The target is a PDZ domain-containing protein from Akkermansia.

Target sequence: MPEDLGRALVIVKVQKDGPCSSAGILPGDVLLMAGGNKVDGVEKLERLLPSSGKLTVTVRRNQENRKVDLQF

Starting nanobody, numbered sequentially along the chain: QLQLVESGGGLVQAGGSLRLSCTASGRTINMGWFRQGPGKEREFVALINRSGRDTYYADSVKGRFTISRDNAKNTLYLQMNSLKSEDTAVYYCAAELTPHFLIIQLGYWGKGTRVTVSS

Here is the predicted structure of the unmutated complex.
């Protein structure tokens, strides 16, 4: 393993009636990609969030990557 | 800079138990365990908040693994029961960088402790 493991972004709360809940994202999911970009920090994620429309994200759950669409 | 030191890894037979520990050099907020098996990507295992009341587990370990912490000792634990060969991995202790209310950003890491589960 590399010594620099970077950052791991673990989703712990999913807002009721929000884009993540509607897309089937669950607490414990690890966020990997958003908008075709690797997400290596919460700051980058915040820059990628649209005010409206679709954002495709990839989360990892139980050794599987799941690509889902968030609607804002 | 926060340092995290894991211990407790080793060789264990399938069906067996093992307890991992991770001692932090200072106070921590959220902490967790990740693992990386041979030829696999790093995987989330478990996460615990500062108070120890909120825990989150990967589905593959629910009911078998228990995360806990002792804040007086700055120590994180992972009790692993009913071990399977699929649990073979290097286990990493991780601690939160900066609080975020929806996403926990883990950025402090230990060097890892190896767990090998023989059949």
């Amino acid at each position: 393993m590399p010594e620099d493991l970077g950052r791991a972004l673990v989703i712990v709360k999913v807002q009721k009636d929000g884009p993540c809940s509607s897309a089937g994202i669950l607490p414990g999911d690890v966020l990997l990609m958003a908008g075709g970009n690797k997400v290596d920090g919460v700051e980058k994620l915040e820059r990628l969030l649209p005010s409206s429309g679709k954002l495709t994200v990839t989360v990892r759950r139980n050794q599987e990557n799941r690509k889902v669409d968030l609607q804002f | 800079q926060l340092q995290l030191v894991e211990s407790g890894g080793g060789l264990v037979q399938a069906g067996g138990s093992l307890r991992l520990s991770c001692t932090a050099s200072g106070r921590t907020i959220n902490m967790g365990w990740f693992r990386q098996g041979p030829g696999k990507e790093r995987e989330f295992v478990a996460l615990i908040n500062r108070s120890g009341r909120d825990t989150y587990y990967a589905d593959s370990v629910k009911g078998r693994f228990t995360i806990s912490r002792d804040n007086a000792k700055n120590t994180l634990y992972l009790q692993m029961n009913s071990l399977k060969s699929e649990d073979t991995a290097v286990y990493y202790c991780a601690a939160e960088l900066t609080p975020h209310f929806l996403i926990i950003q883990l950025g402090y890491w230990g060097k890892g402790t190896r767990v090998t589960v023989s059949s």

All structures and binding effects here are computed predictions, with no experimental measurements behind them.

Q: Gly107, in the binder's CDR3 loop, only grazes target Gly6. Does the G107Y variant gain or lose affinity?

A: It is predicted to lose affinity, so the start remains the working design. No reliable pose emerges, but the bulky ring may not fit beside this target loop.

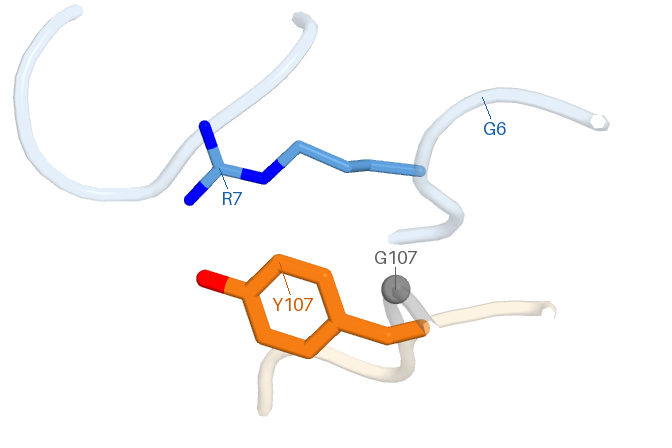
G107Y is shown near target Gly6 and Arg7, with the old side chain gray, the new one orange and target residues blue. Each close-up shows one of several predicted models, with close polar atoms joined by dashes; the text goes by what most predictions agree on, which may be fewer bonds.

Q: In CDR3, Leu97 rests against target Arg7, and Gly107 brushes target Gly6. Would the L97F, G107L variant outcompete the working design?

A: No, it is expected to lose. Its placement is uncertain, though added hydrophobic bulk may be a poor match for the charged arginine.

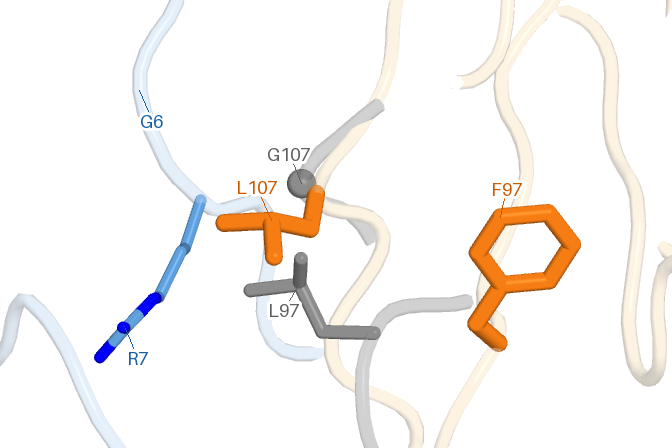
G107L and L97F appear with target Gly6 and Arg7.

Q: Binder Tyr56, flanking CDR2, touches target Val12 and Pro27. In CDR3, Ile103 touches target Leu9, while Ile104 forms a backbone hydrogen bond with target Val10 and leans on Val12. Do Y56M, I103W and I104F make a weaker binder?

A: Yes, predicted binding is weaker, with no dependable pose. Two large rings might crowd the target strand, but losing Tyr56 could also matter.

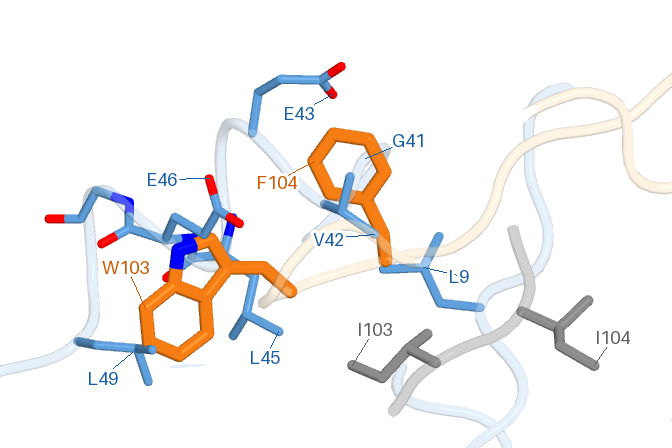
I103W and I104F are overlaid on the earlier pose, near target Leu9, Val42 and Leu45.

Q: Binder Ile104 meets target Val10 and Val12, while binder Gln105 touches and hydrogen-bonds to target Arg7 and Val42. Do I104A and Q105V damage binding?

A: They don't; predicted binding improves greatly, and this becomes the working design. Ala104 keeps the backbone bond but leaves target Val12, and Val105 lies against target Arg7 and Leu9. Binder Tyr56 gains a hydrogen bond to the target's Val12 backbone, and binder Ile103 reaches target Ile11. The small alanine may let its neighbours settle closer, although neither substitution is tested alone.

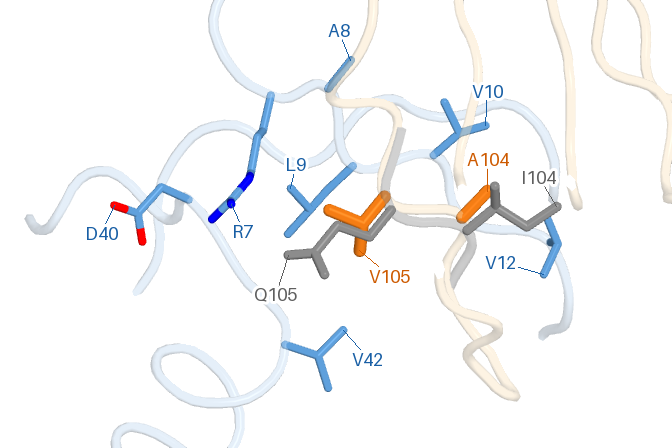
Q105V and I104A appear with target Arg7, Leu9, Val10 and Val12.

Q: Asn30, in CDR1, has no consistent contact with the target. How does N30Y alter recognition?

A: Modelled recognition improves, and N30Y joins the working design. Tyr30 reaches target Val12, so its ring probably covers hydrophobic surface that the short, polar asparagine leaves open.

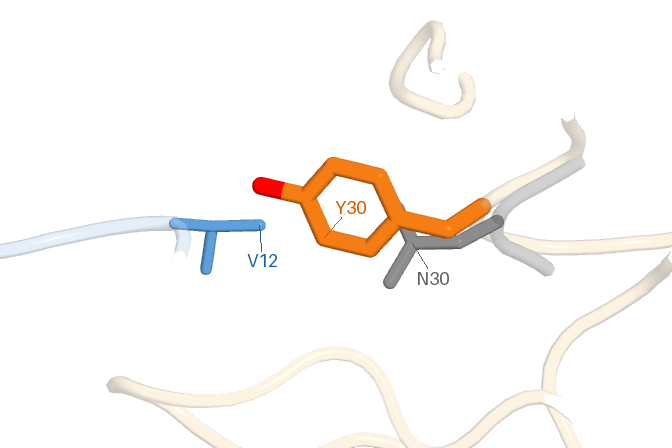
N30Y is shown with target Val12.

Q: Binder Val105 touches target Leu9, and binder Leu106 pairs its backbone with target Ala8. With V105A and L106F, would binding suffer?

A: Yes, it is predicted to suffer, and both are dropped. Those contacts persist, and Phe106 even adds one with target Val10, so the contacts do not explain the loss.

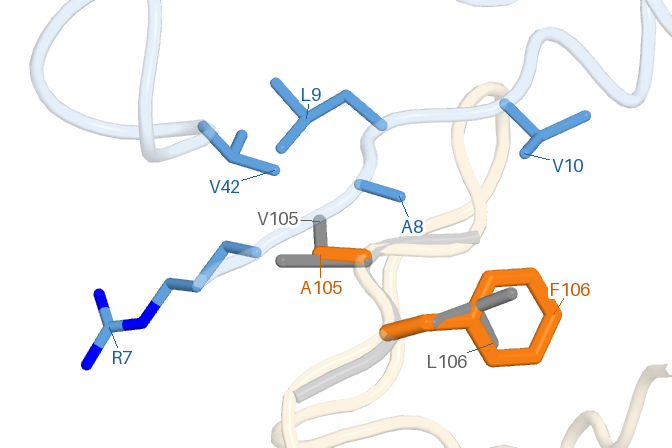
L106F and V105A appear with target Ala8, Leu9 and Val10.

Q: Binder Tyr56 hydrogen-bonds to target Val12, and binder Leu97 touches target Arg7. Leu102, in CDR3, pairs its backbone with target Val12 and Lys13. Does the Y56F, L97Q, L102K variant gain or lose affinity?

A: It loses a great deal of predicted affinity. Phe56, lacking the bonding hydroxyl, only skims target Pro27, Gln97 finds no steady partner, and Lys102 leaves the pairing for target Phe72. The lost hydrogen bonds are a likely cause, though the blame cannot be apportioned.

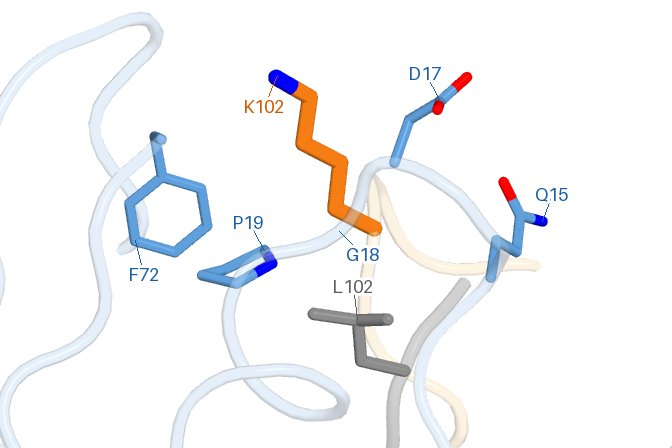
L102K appears near target Gln15, Pro19 and Phe72, with the old binder laid onto the new pose.

Q: Binder Leu47, just before CDR2, touches target Val10. In CDR3, Phe101 lies against target Lys13, and Leu106 pairs with target Ala8. Would the L47Y, F101L, L106V variant outcompete the working design?

A: No, it is expected to lose by a wide margin. The complex cannot be placed reliably, so disturbed hydrophobic packing is only a possible explanation.

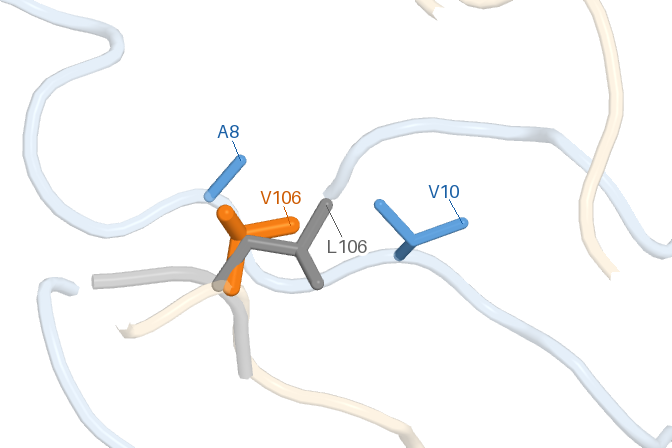
L106V is shown with target Ala8 and Val10.

Q: Binder Leu97 and Val105 rest on target Arg7 and Leu9, respectively. Do L97W and V105I make a weaker binder?

A: Yes, much weaker in the prediction. No trustworthy pose shows why, but both side chains grow and may crowd this stretch of the target.

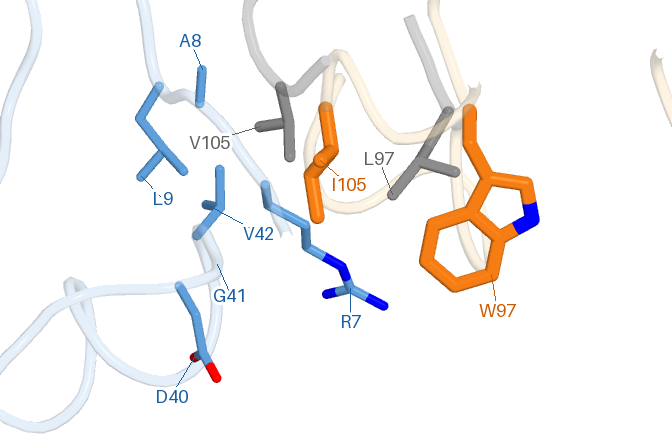
V105I and L97W are overlaid on the earlier pose, near target Arg7, Leu9 and Val42.

Q: Binder Tyr30 covers target Val12, and binder Ala104 pairs with target Val10. Do Y30I and A104I damage binding?

A: They do; computed binding suffers badly. Ile30 makes no lasting contact, while Ile104 keeps the backbone bond and touches target Val12. That valine seems better covered by a ring from position 30 than by a branched side chain at 104.

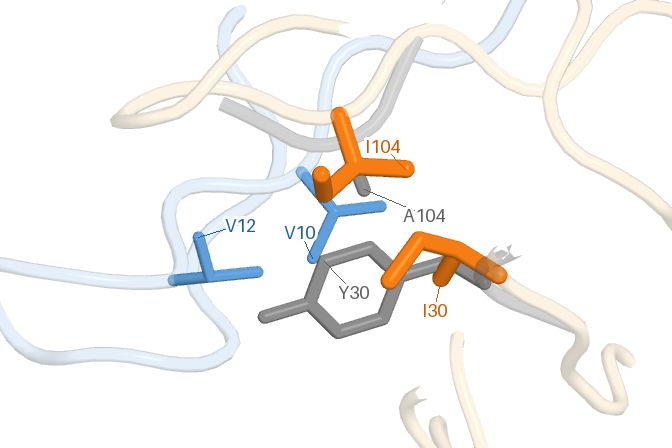
A104I and Y30I appear with target Val10 and Val12.

Q: Binder Ala104 and Leu106 pair with target Val10 and Ala8, and between them Val105 touches target Leu9. How do A104F, V105P and L106A alter recognition?

A: Predicted recognition worsens sharply, and the pose is unresolved. Proline restricts the backbone and may distort the paired strand, though either accompanying substitution could contribute.

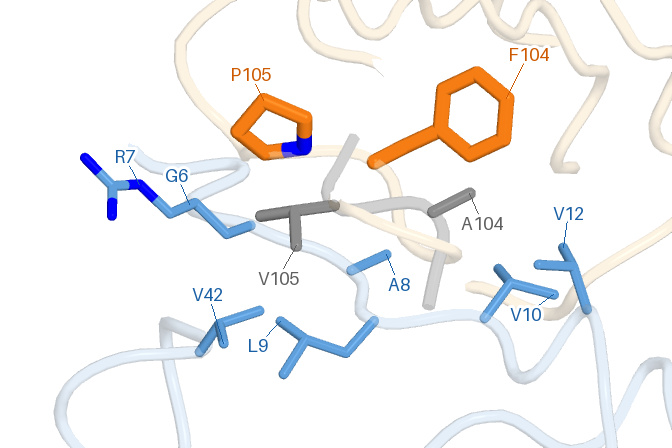
V105P and A104F are overlaid on the earlier pose, near target Ala8, Leu9, Val10 and Val12.

Q: Binder Leu102 makes backbone bonds to target Val12 and Lys13 and leans on that lysine. With L102Y, would binding suffer?

A: Yes, modelled binding suffers, so the working design keeps leucine. The pose shifts: Tyr102 pairs with target Gln15 and touches Pro19 and Phe72, while binder Phe34 loses target Ala8. The ring's new contacts apparently fail to repay those given up.

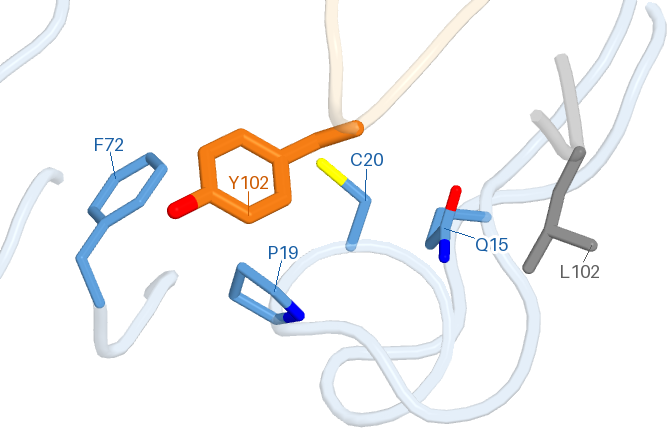
L102Y appears near target Gln15, Pro19 and Phe72, with the old binder laid onto the new pose.

Q: Binder Leu102 pairs with target Val12 and Lys13, Ala104 with target Val10, and Leu106 with target Ala8. Does the L102V, A104F, L106F variant gain or lose affinity?

A: Predicted affinity falls steeply, with no credible pose. Each design carrying Phe104 has lost, which suggests limited room there, although other substitutions always accompany it.

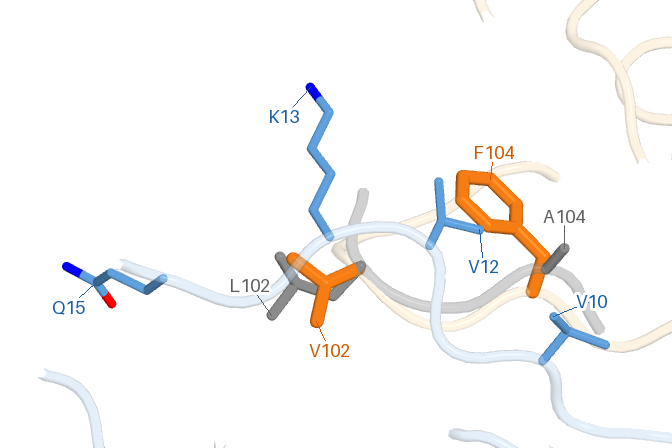
L102V and A104F appear with target Val10, Val12 and Lys13.

Q: Binder Leu102 pairs with target Val12 and Lys13, Val105 touches target Leu9, and Gly107 grazes target Gly6 and Arg7. Would the L102Y, V105Q, G107D variant outcompete the working design?

A: Yes, it is predicted to, and all three carry forward. Tyr102 keeps the pairing this time, Gln105 touches target Arg7 and hydrogen-bonds to the Val42 backbone, and Asp107 forms a salt bridge with target Arg7. Since L102Y alone loses, the gain plausibly depends on the new polar contacts, whose contributions are not separated.

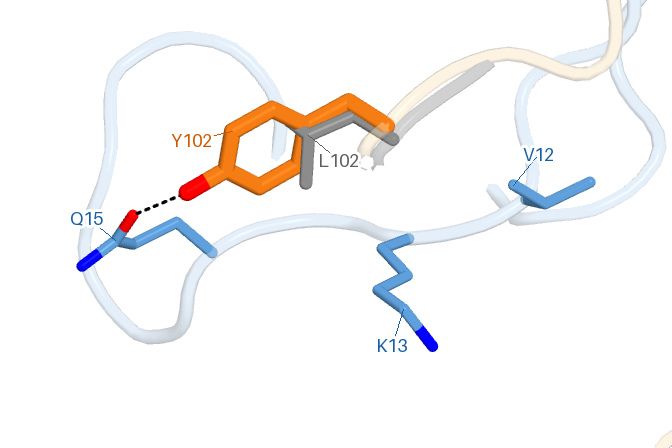
L102Y is shown with target Val12, Lys13 and Gln15.

Q: Binder Leu47 sits against target Val10. Does L47R make a weaker binder?

A: Yes, far weaker by prediction, so leucine stays. Arg47 touches target Val12 instead, and binder Tyr56 trades its hold on that valine for a bond to the target's Pro27 backbone. A long, charged side chain probably suits this hydrophobic patch poorly and displaces its neighbour.

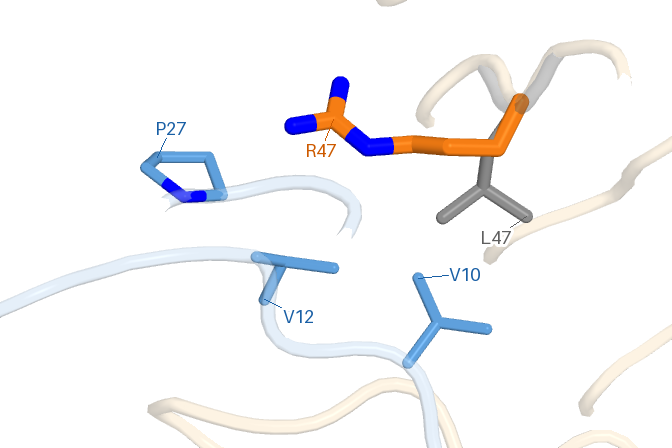
L47R appears with target Val10, Val12 and Pro27.

Q: Binder Tyr30 covers target Val12, Tyr102 pairs with target Val12 and Lys13, and Gln105 engages target Arg7 and Val42. Do Y30N, Y102L and Q105A damage binding?

A: They do; predicted binding drops heavily. Leu102 preserves the pairing, but Asn30 loses contact and Ala105 scarcely reaches the target. The missing ring at 30 and hydrogen bond at 105 are the likelier causes.

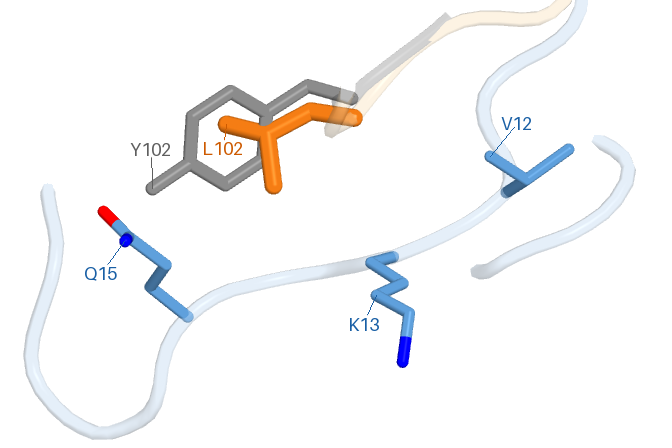
Y102L is shown with target Val12, Lys13 and Gln15.

Q: Binder Leu47 touches target Val10, Tyr102 pairs with target Val12 and Lys13, and Asp107 has its salt bridge to target Arg7. How do L47G, Y102R and D107A alter recognition?

A: Modelled recognition becomes much worse, and the working design stands. The pose shifts: Gly47 has no stable contact, Arg102 bonds to the target's Pro50 backbone, and Ala107 pairs with target Val10. Losing both a hydrophobic contact and a charge pair may let CDR3 slip out of register.

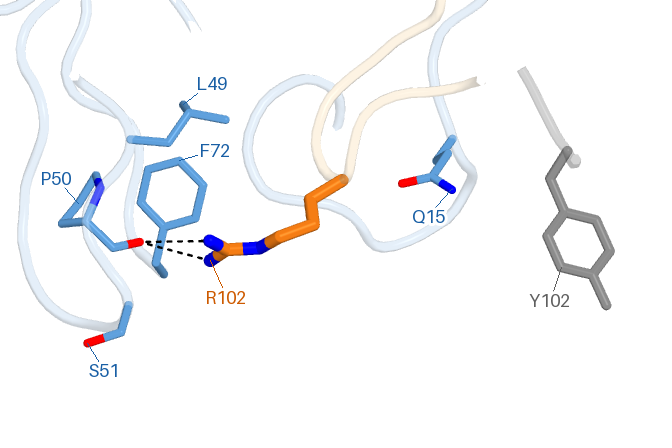
Y102R appears near target Gln15, Pro50 and Phe72, with the old binder laid onto the new pose.

The best design overall carries N30Y, L102Y, I104A and G107D, with position 105 back to glutamine, and is predicted to bind far better than the start.

Its sequence: QLQLVESGGGLVQAGGSLRLSCTASGRTIYMGWFRQGPGKEREFVALINRSGRDTYYADSVKGRFTISRDNAKNTLYLQMNSLKSEDTAVYYCAAELTPHFYIAQLDYWGKGTRVTVSS

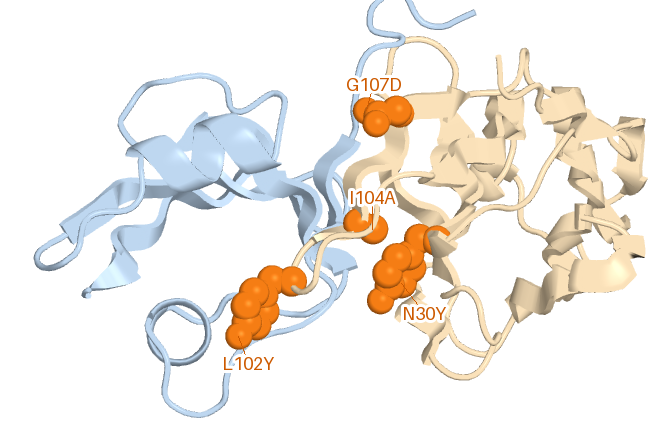
The whole final complex shows the target in pale blue and the binder in pale orange, with side chains that differ from the start as orange spheres.

The predictions favor a CDR3 that runs along the target's exposed strand, with binder positions 102, 104 and 106 making backbone bonds from target Lys13 back to Ala8. The preferred combination has a small alanine at 104, a hydrogen-bonding glutamine at 105, leucine at 106 and an acidic residue at 107 facing target Arg7. Leucine or tyrosine can hold the pairing at 102, though tyrosine depends on the accompanying substitutions.

Around this strand, they favor hydrophobic cover for target Val10 from binder Phe34, Phe44 and Leu47, and tyrosines at binder positions 30 and 56 against target Val12. Binder Glu41, Glu43 and Asp59, never varied, add polar contacts to target Arg60, Gln63 and Asn62. The predictions argue most directly against arginine at 47 and tyrosine at 107. With less certainty, since these come in combinations, they also disfavor bulk at 104, aromatic rings at 97 or 106, and proline within the paired strand.